# Mutating an antibody Fv against a DUF2274 protein

The target is a bacterial DUF2274 domain-containing protein: MDVDETRPGEFRVTVSEGKSRSTHTVTVDPAYARRLGGDAVDAAALVRRSFEFLLEREPKESILGTFALPVIGRYFPEYEREIARRLGG

The starting Fv, numbered sequentially along each chain: VH: EVQLVESGGGLVQPGGSLRLSCAASGFTFSNYDFHWVRQAPGKGLEWVAYISPSSGRTSYADSVKGRFTISADTSKNTAYLQMNSLRAEDTAVYYCAREGYDFSDGGQRSADLGFAYWGQGTLVTVSS VL: DIQMTQSPSSLSASVGDRVTITCRASQSIENYLAWYQQKPGKAPKLLIYSATTLQSGVPSRFSGSRSGTDFTLTISSLQPEDFATYYCQQLLSSPLTFGQGTKVEIK

Folding the sequences together gives this model.
């Protein structure tokens, strides 16, 4: 899985599984990232951990193509608690 | 033609139970998420719950958590809202709604499309 | 929870007037905002999704715009059939909250 910041607050995520790959565009609001991971949070790491969380629960084909990061919690209510734990330990 | 038809509303005493149904037709049921939205008499719209039939994922408004359960039966193309421990403030018209994307027209799933399809609603009255 | 503050609560206008309804989110929701029209005794009808995109079959006199957390529904020239209540809704996170509604009455 590759996570590339294409411009400030916007990430392209490429997920590869064998010969199959998917590409996603994810936006991250800095205030939202700080709520999850604190003032020193690395947004690219947040996006990577969030896709690890998603891929544990659904195939890459079920992940939305373009979305704002908080949308994950709309579909998986445990997301924000789980990701905060993974970021801080 | 996309159709959503609610049923199961009626008069019930406080503390009672009702099950609402949303019968769906004109599309592949399991491809879409379904929402319940209610409107108390003379009041605004309140989102209640959703279900994704393909994953079984659900979410609820705090006002109904622990009392209402949303479910789906893909073999019957029907979503349900089981309402327990009903209170007077649950009195409302209950709408079933579907998100607006349409795979048959080459559309893609997206979270920002709003609720393009609604049933006509079913009235639930909770009164002594 | 994300609060959606809608204003005004009601307004009166004449046919042909430009009407503006505002909705403010308590935090950033990006473009995850829809507008609905509801006539008495009817289900809501989707007008605008993604903050600015006109739903199929909706007249072009309706438009949506965004400035930060402030969202605006505009009716460029009010018609008799636009007499209704209008709601915004955020779609970013559960609960998927609605604004309180704006009743548009014709003078």
């Amino acid at each position: 899985m590759d996570v590339d910041e294409t411009r400030p607050g916007e990430f392209r995520v490429t997920v590869s599984e064998g010969k199959s790959r998917s590409t996603h565009t994810v936006t991250v609001d800095p205030a939202y990232a700080r709520r999850l991971g604190g003032d020193a949070v690395d947004a690219a790491a947040l996006v990577r951990r969030s896709f690890e969380f998603l891929l544990e629960r659904e195939p890459k084909e079920s992940i939305l193509g373009t979305f704002a990061l908080p949308v994950i919690g709309r579909y998986f209510p445990e997301y924000e608690r789980e990701i905060a734990r993974r970021l801080g330990g | 033609e996309v159709q959503l038809v609610e049923s199961g509303g009626g008069l019930v005493q406080p503390g009672g139970s009702l099950r609402l149904s949303c019968a769906a037709s004109g599309f592949t049921f399991s491809n879409y998420d379904f929402h319940w939205v209610r409107q108390a008499p003379g009041k605004g719209l309140e989102w209640v719950a959703y279900i994704s039939p393909s994953s079984g994922r659900t979410s609820y408004a705090d006002s109904v958590k622990g009392r209402f359960t949303i479910s789906a039966d893909t073999s019957k193309n029907t979503a349900y809202l089981q309402m327990n421990s009903l209170r007077a403030e649950d009195t409302a018209v209950y709408y079933c709604a579907r998100e607006g994307y349409d795979f048959s027209d080459g559309g893609q799933r997206s979270a920002d499309l709003g609720f393009a399809y609604w049933g006509q609603g079913t009235l639930v009255t909770v009164s002594s | 929870d994300i609060q959606m503050t809608q204003s005004p609560s009601s307004l009166s206008a004449s046919v042909g007037d430009r009407v503006t309804i505002t909705c403010r989110a308590s935090q950033s929701i990006e473009n995850y905002l829809a507008w609905y029209q509801q006539k008495p005794g009817k289900a809501p009808k989707l007008l605008i999704y993604s903050a600015t995109t006109l739903q199929s079959g909706v007249p072009s006199r309706f438009s949506g715009s965004r400035s930060g957390t402030d969202f605006t529904l505009t009716i460029s020239s009010l018609q008799p059939e636009d007499f209704a209540t209008y709601y915004c809704q955020q779609l970013l996170s559960s609960p998927l909250t609605f604004g309180q509604g704006t009743k548009v009455e014709i003078k």

Every structure and binding outcome here is a computed prediction, not a measurement.

## Residues facing target R74

Where does heavy-chain Y50H stand relative to the reference, the best design so far?

Prediction: Level with it. In CDR-H2, tyrosine hydrogen-bonds to the backbone of target R74 and rests against target Y75. Histidine keeps only the Y75 contact, while heavy-chain A111 gains one with target V71. The hydrogen bond seems dispensable, and Y50 stays.

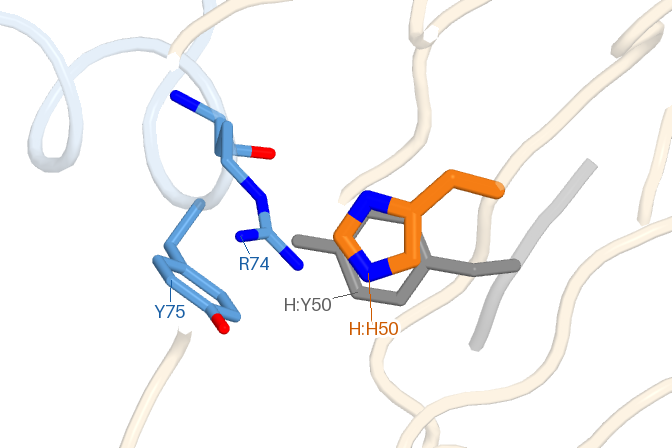
Heavy-chain Y50H beside target R74 and Y75, with the old side chain gray, the new one orange and the target blue. Here and below, any dashes link polar atoms that lie close in one sampled model; some don't hold up in repeat predictions, and the text doesn't count them.

Does light-chain L91G damage binding?

Prediction: It does; binding suffers badly. This CDR-L3 leucine hydrogen-bonds to target R74 through its backbone, and the mutant cannot be placed reliably on the target. Glycine has the same backbone atoms, so the leucine side chain may be what holds them in position.

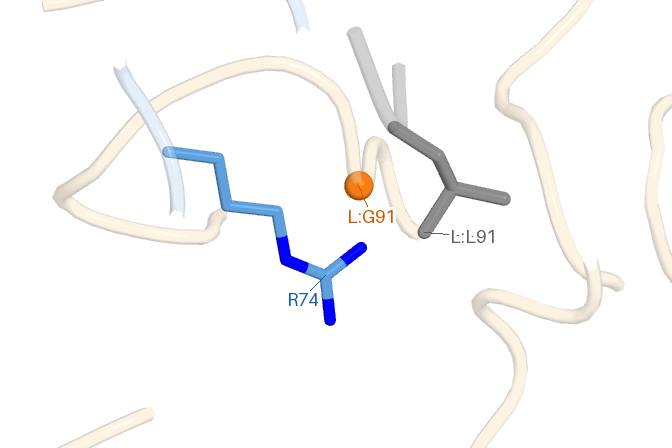
Light-chain L91G with target R74.

Would heavy-chain E99D outcompete the reference?

Prediction: No, plausibly it would lose. Both acids form a salt bridge from CDR-H3 to target R74, and heavy-chain Y101 now meets target L64. The shorter aspartate may demand a loop adjustment, but the contacts show no clear cause for the loss.

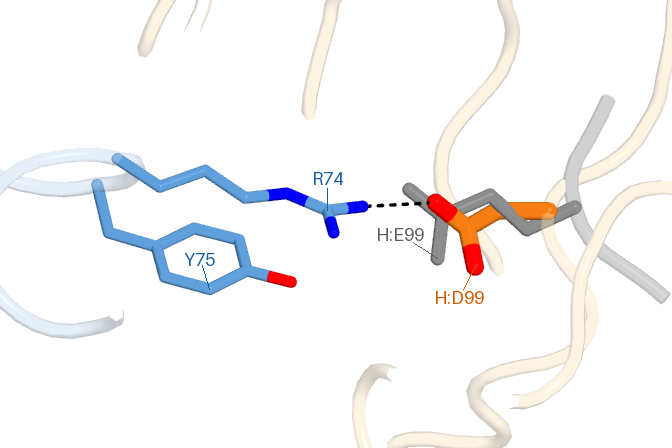
Heavy-chain E99D near target R74 and Y75.

## The light-chain loops and the heavy-chain side of the site

Is light-chain S28R + S93E an upgrade?

Prediction: Yes, an upgrade. Position 28, in CDR-L1, only grazes target D29 either way. In CDR-L3, S93 just brushes target R74, whereas glutamate forms a salt bridge with target R35 and lies against P70, despite the like charge of target E80 nearby. Heavy-chain A111 gains contact with target V71, and light-chain E30 loses target A68. The salt bridge is a plausible cause, though neither mutation is tested alone. Both enter the reference.

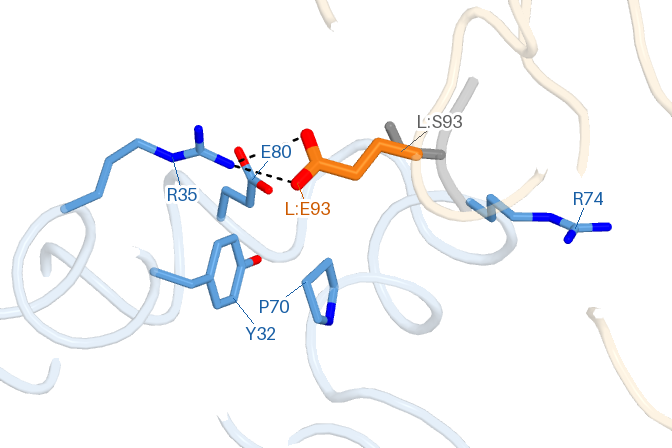
Light-chain S93E among target Y32, R35, P70, R74 and E80.

How would binding shift with heavy-chain R109V + light-chain L91P + L96D?

Prediction: It would likely weaken sharply. In the reference, heavy-chain R109 leans on target L64, while light-chain L91 and L96 both engage target R74. The candidate has no dependable pose. Proline constrains the backbone and aspartate replaces a hydrophobic surface with charge, but the blame cannot be divided.

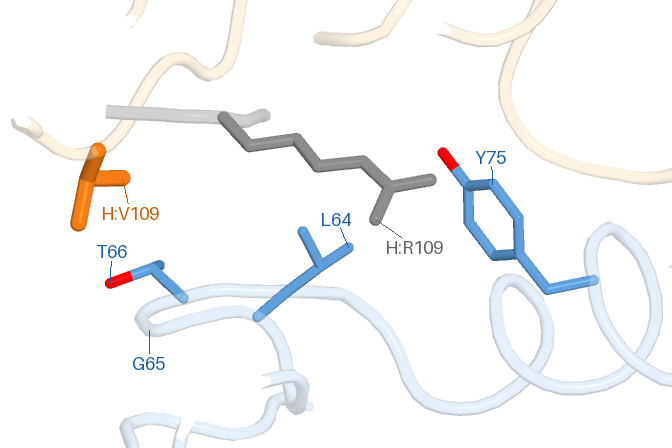
Heavy-chain R109V, laid onto the earlier design's pose, near target L64, G65, T66 and Y75.

Is heavy-chain S59M harmful or helpful?

Prediction: Helpful, apparently. The CDR-H2 serine hardly reaches target R74 and P77. Methionine is longer and settles against the P77 ring, a nonpolar contact that probably explains the gain. M59 joins the reference.

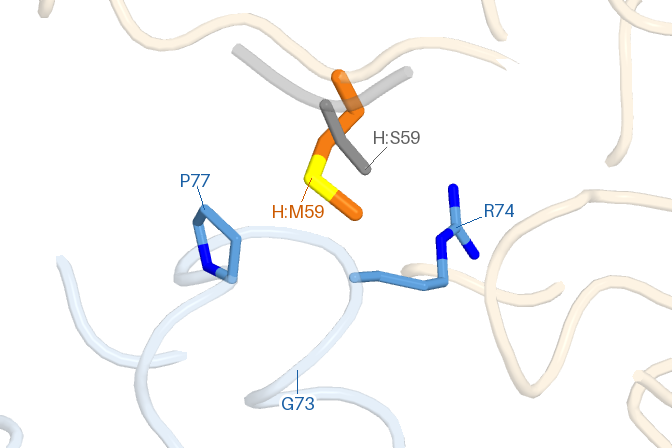
Heavy-chain S59M near target G73, R74 and P77.

## The tip of CDR-H3

Where does heavy-chain G107Y stand against the reference?

Prediction: Far behind it. Neither glycine nor tyrosine holds a lasting contact with the target, so the contacts offer no explanation. The bulky ring may not suit the loop as it stands.

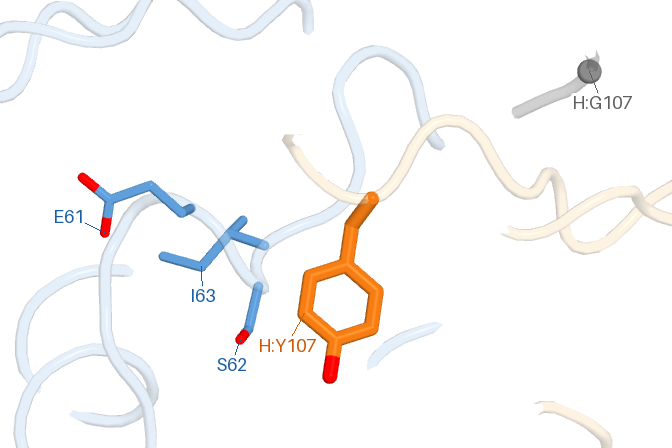
Heavy-chain G107Y near target E61, S62 and I63, with the old binder laid onto the new pose.

Does heavy-chain E99D + Y101A + G107Y damage binding?

Prediction: It doesn't; binding improves. Heavy-chain Y107 now nestles against target T23, H24 and G65, hydrogen-bonds to the T23 backbone, and pairs its own backbone with those of E61 and G65. Heavy-chain R109 gains a hydrogen bond to the backbone of target S62, and D99 keeps the salt bridge to target R74. Heavy-chain Y50 and A111 lose their contacts with target Y75 and V71, respectively.

E99D and G107Y each fare worse alone, so context matters. Heavy-chain position 101 has no stable target contact before or after, but shrinking it may let the loop rearrange. All three mutations are carried forward.

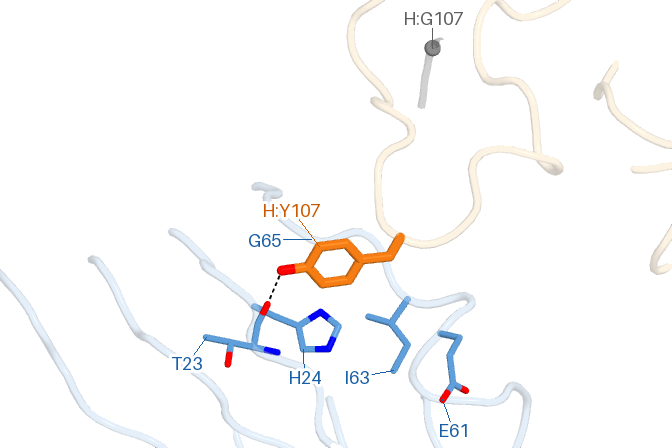
Heavy-chain G107Y among target T23, H24, E61, I63 and G65, with the old binder laid onto the new pose.

Would heavy-chain M59S + F103R + D105K + Y107N outcompete the reference?

Prediction: Yes, plausibly it would. Heavy-chain N107 gives up the tyrosine's contacts with target T23 and H24. Instead it hydrogen-bonds to the backbones of target K60, E61 and I63, rests on E61, and keeps the backbone pairing with E61 and G65. A small amide suits such exposed loop backbone, which may explain the gain.

On the heavy chain, position 103 still only skims target Y75, position 105 stays clear of the target, and Y50 regains Y75. Reverting to S59 sacrifices the packing on target P77. No single mutation is isolated, and all four enter the reference.

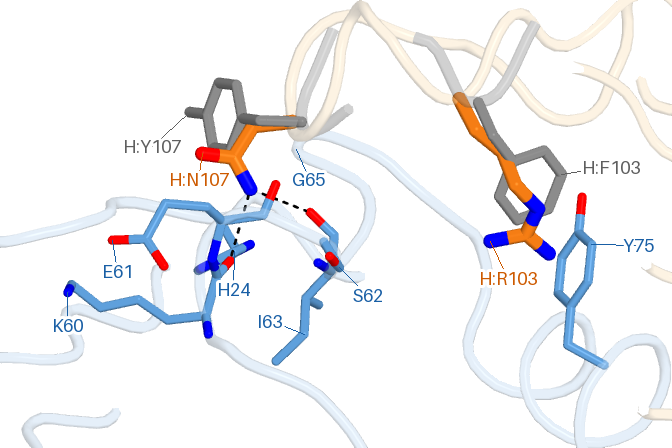
Heavy-chain Y107N and F103R with target H24, K60, E61, S62, I63, G65 and Y75.

Is heavy-chain T58I + N107H + light-chain L91H + L92K an upgrade?

Prediction: No, a steep downgrade, with no trustworthy pose. Heavy-chain T58 is marginal, just reaching target P77. The other mutations alter heavy-chain N107's hydrogen-bond network, light-chain L91 at target R74, and light-chain L92 on target P70. Any could be responsible, though every candidate replacing L91 loses its pose.

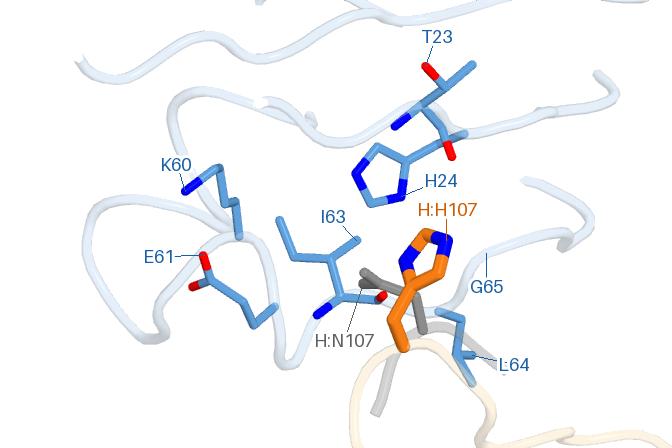
Heavy-chain N107H with target T23, H24, K60, E61, I63, L64 and G65.

## The loops around target L64 to E78

How would binding shift with heavy-chain S59G + A111W + light-chain E30F?

Prediction: It would likely weaken greatly. Heavy-chain W111 keeps alanine's backbone hydrogen bond to target R74, adds one to Y75, and presses against L64, V71, R74 and Y75. Light-chain F30 trades a hydrogen bond to target T27 for packing on T27, D29 and A68. Heavy-chain G59 loses serine's faint contacts, and Y50 recovers its bond to the target R74 backbone.

However, heavy-chain N107 loses its side-chain hold on target K60 and E61. The added bulk may displace the loop tip, costing more than the new packing returns.

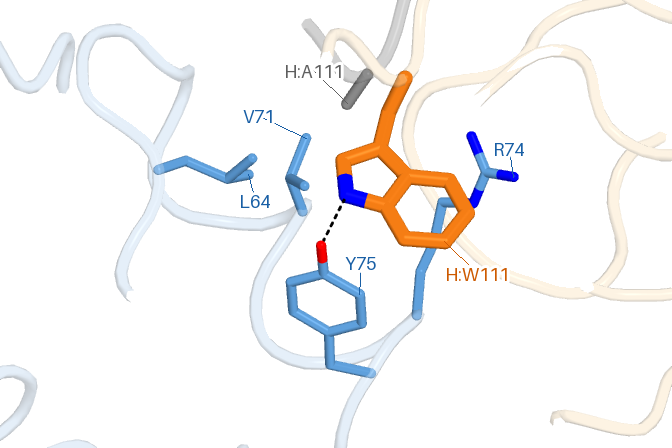
Heavy-chain A111W among target L64, V71, R74 and Y75.

Is heavy-chain Y50V + R109N harmful or helpful?

Prediction: Very harmful, apparently. Heavy-chain V50 still touches target Y75. N109 loses arginine's contacts with target S62 and L64, forming a backbone-to-backbone hydrogen bond with T66 instead. Arginine's long stem and polar tip may both be needed, although Y50V could share the blame.

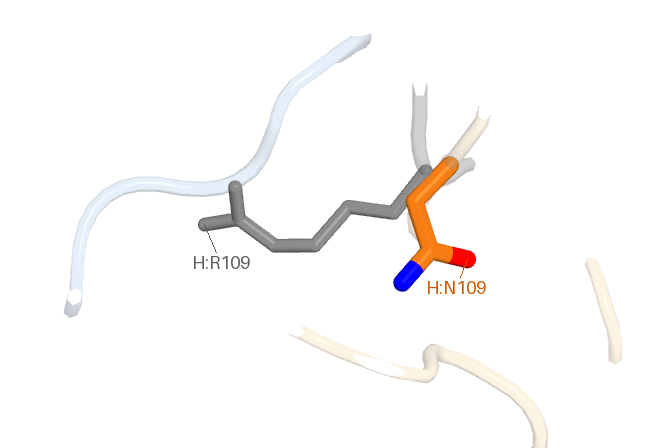
Heavy-chain R109N, with the old binder laid onto the new pose and no target residue close enough to draw.

Where does heavy-chain R57M + R109L + light-chain L92Y stand against the reference?

Prediction: Far behind it. Heavy-chain R57 lies on target F76 and forms a salt bridge with E78, close to the target's own like-charged R57. Methionine drops both charge interactions and covers target F76 and P77. Heavy-chain L109 loses the bond to target S62 and scarcely reaches L64, while N107 again loses its side-chain hold on target K60 and E61. Light-chain Y92 adds target A68 to its P70 contact, and heavy-chain A111 gains target Y75. Once more, extra packing seems not to repay lost CDR-H3 hydrogen bonds.

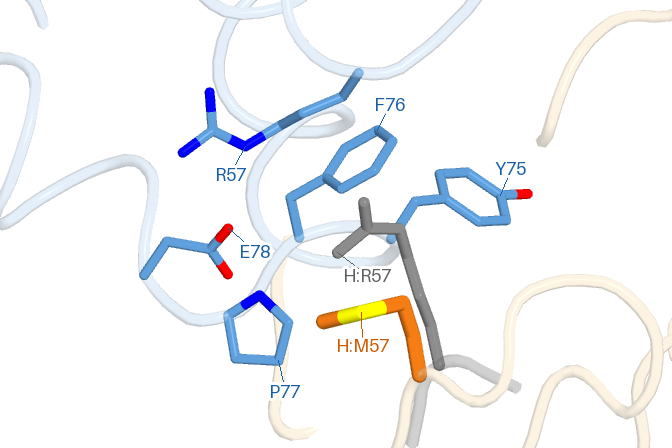
Heavy-chain R57M near target R57, Y75, F76, P77 and E78.

Does heavy-chain T58Q + A111G + light-chain Y32F damage binding?

Prediction: It does; binding suffers severely, and the pose moves. Light-chain F32 lacks the hydroxyl that bonded to the backbone of target A68, though it still covers A68 and V71 and adds P70. Heavy-chain G111 bonds to the backbone of target T66 instead of to R74, and Q58 loses a slight touch on target P77. Heavy-chain R57's salt bridge to target E78 and N107's bond to target K60 also go. The lost polar contacts may have been keeping the binder aligned.

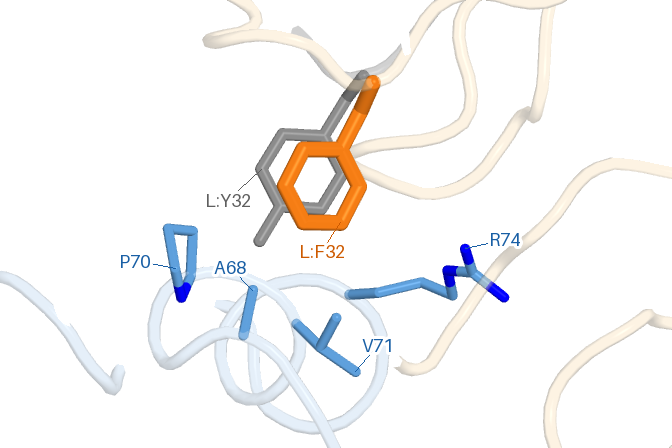
Light-chain Y32F near target A68, P70, V71 and R74, with the old binder laid onto the new pose.

Would light-chain L92F outcompete the reference?

Prediction: No, plausibly it would lose. Phenylalanine keeps leucine's contact with target P70 and adds A68, but neighbouring light-chain E93 comes off P70. An aromatic ring may crowd this spot, which also fits the L92Y candidate.

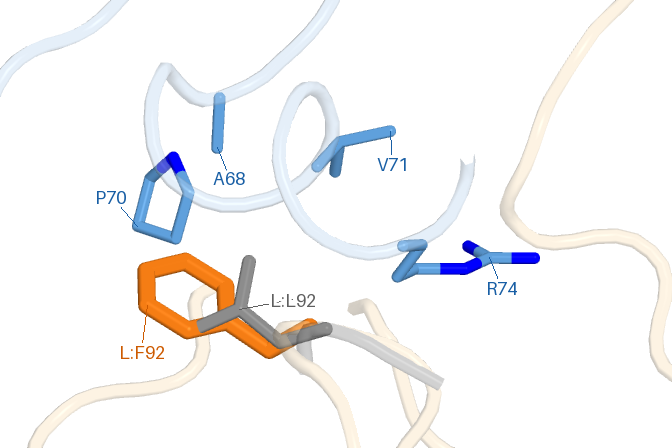
Light-chain L92F near target A68, P70, V71 and R74.

Is heavy-chain R57S an upgrade?

Prediction: No, more of a sidegrade. Serine gives up target F76 and the E78 salt bridge, but escapes the like charge of target R57 and hydrogen-bonds to the backbone of target Y75. Heavy-chain S59 also settles onto target P77. These changes seem to cancel, and the reference stays.

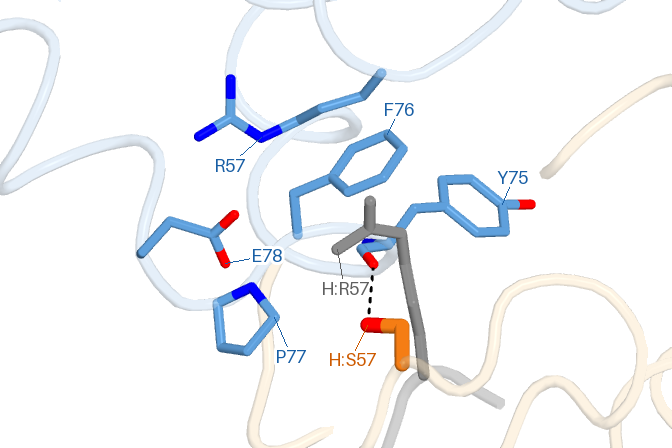
Heavy-chain R57S near target R57, Y75, F76, P77 and E78.

## The interface as a whole

The best design carries heavy-chain E99D + Y101A + F103R + D105K + G107N and light-chain S28R + S93E. It is predicted to bind far better than the starting Fv, with a confidently modelled interface.

Its sequence: VH: EVQLVESGGGLVQPGGSLRLSCAASGFTFSNYDFHWVRQAPGKGLEWVAYISPSSGRTSYADSVKGRFTISADTSKNTAYLQMNSLRAEDTAVYYCARDGADRSKGNQRSADLGFAYWGQGTLVTVSS VL: DIQMTQSPSSLSASVGDRVTITCRASQRIENYLAWYQQKPGKAPKLLIYSATTLQSGVPSRFSGSRSGTDFTLTISSLQPEDFATYYCQQLLESPLTFGQGTKVEIK

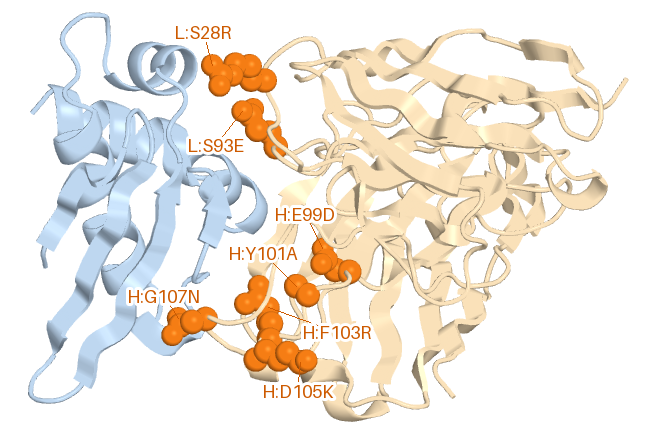
The final complex, with the target pale blue, the binder pale orange and side chains that differ from the start as orange spheres.

What does this target want from a binder?

The predictions favor surrounding target R74 with an acid at heavy-chain 99, backbone hydrogen bonds from heavy-chain A111 and light-chain L91, and packing from light-chain L96. Along target K60 to G65, they favor hydrogen bonds to exposed backbone, supplied by heavy-chain N107 and the long R109, in a loop with alanine at 101.

On the light chain, they favor an acid at 93 facing target R35, leucine at 92 on target P70, and the hydrogen bonds of Y32 and E30 to target A68 and T27, though only L92 among these is tested alone. Heavy-chain CDR-H2 looks more tolerant, accepting histidine at 50 and serine at 57, with methionine at 59 helping in an earlier reference.

The predictions discourage replacing light-chain L91 or heavy-chain R109, putting an aromatic ring at light-chain 92, and adding bulk at the expense of CDR-H3's hydrogen bonds. Mutations in that loop are best judged together, since two that lose separately can belong to a combination predicted to bind better.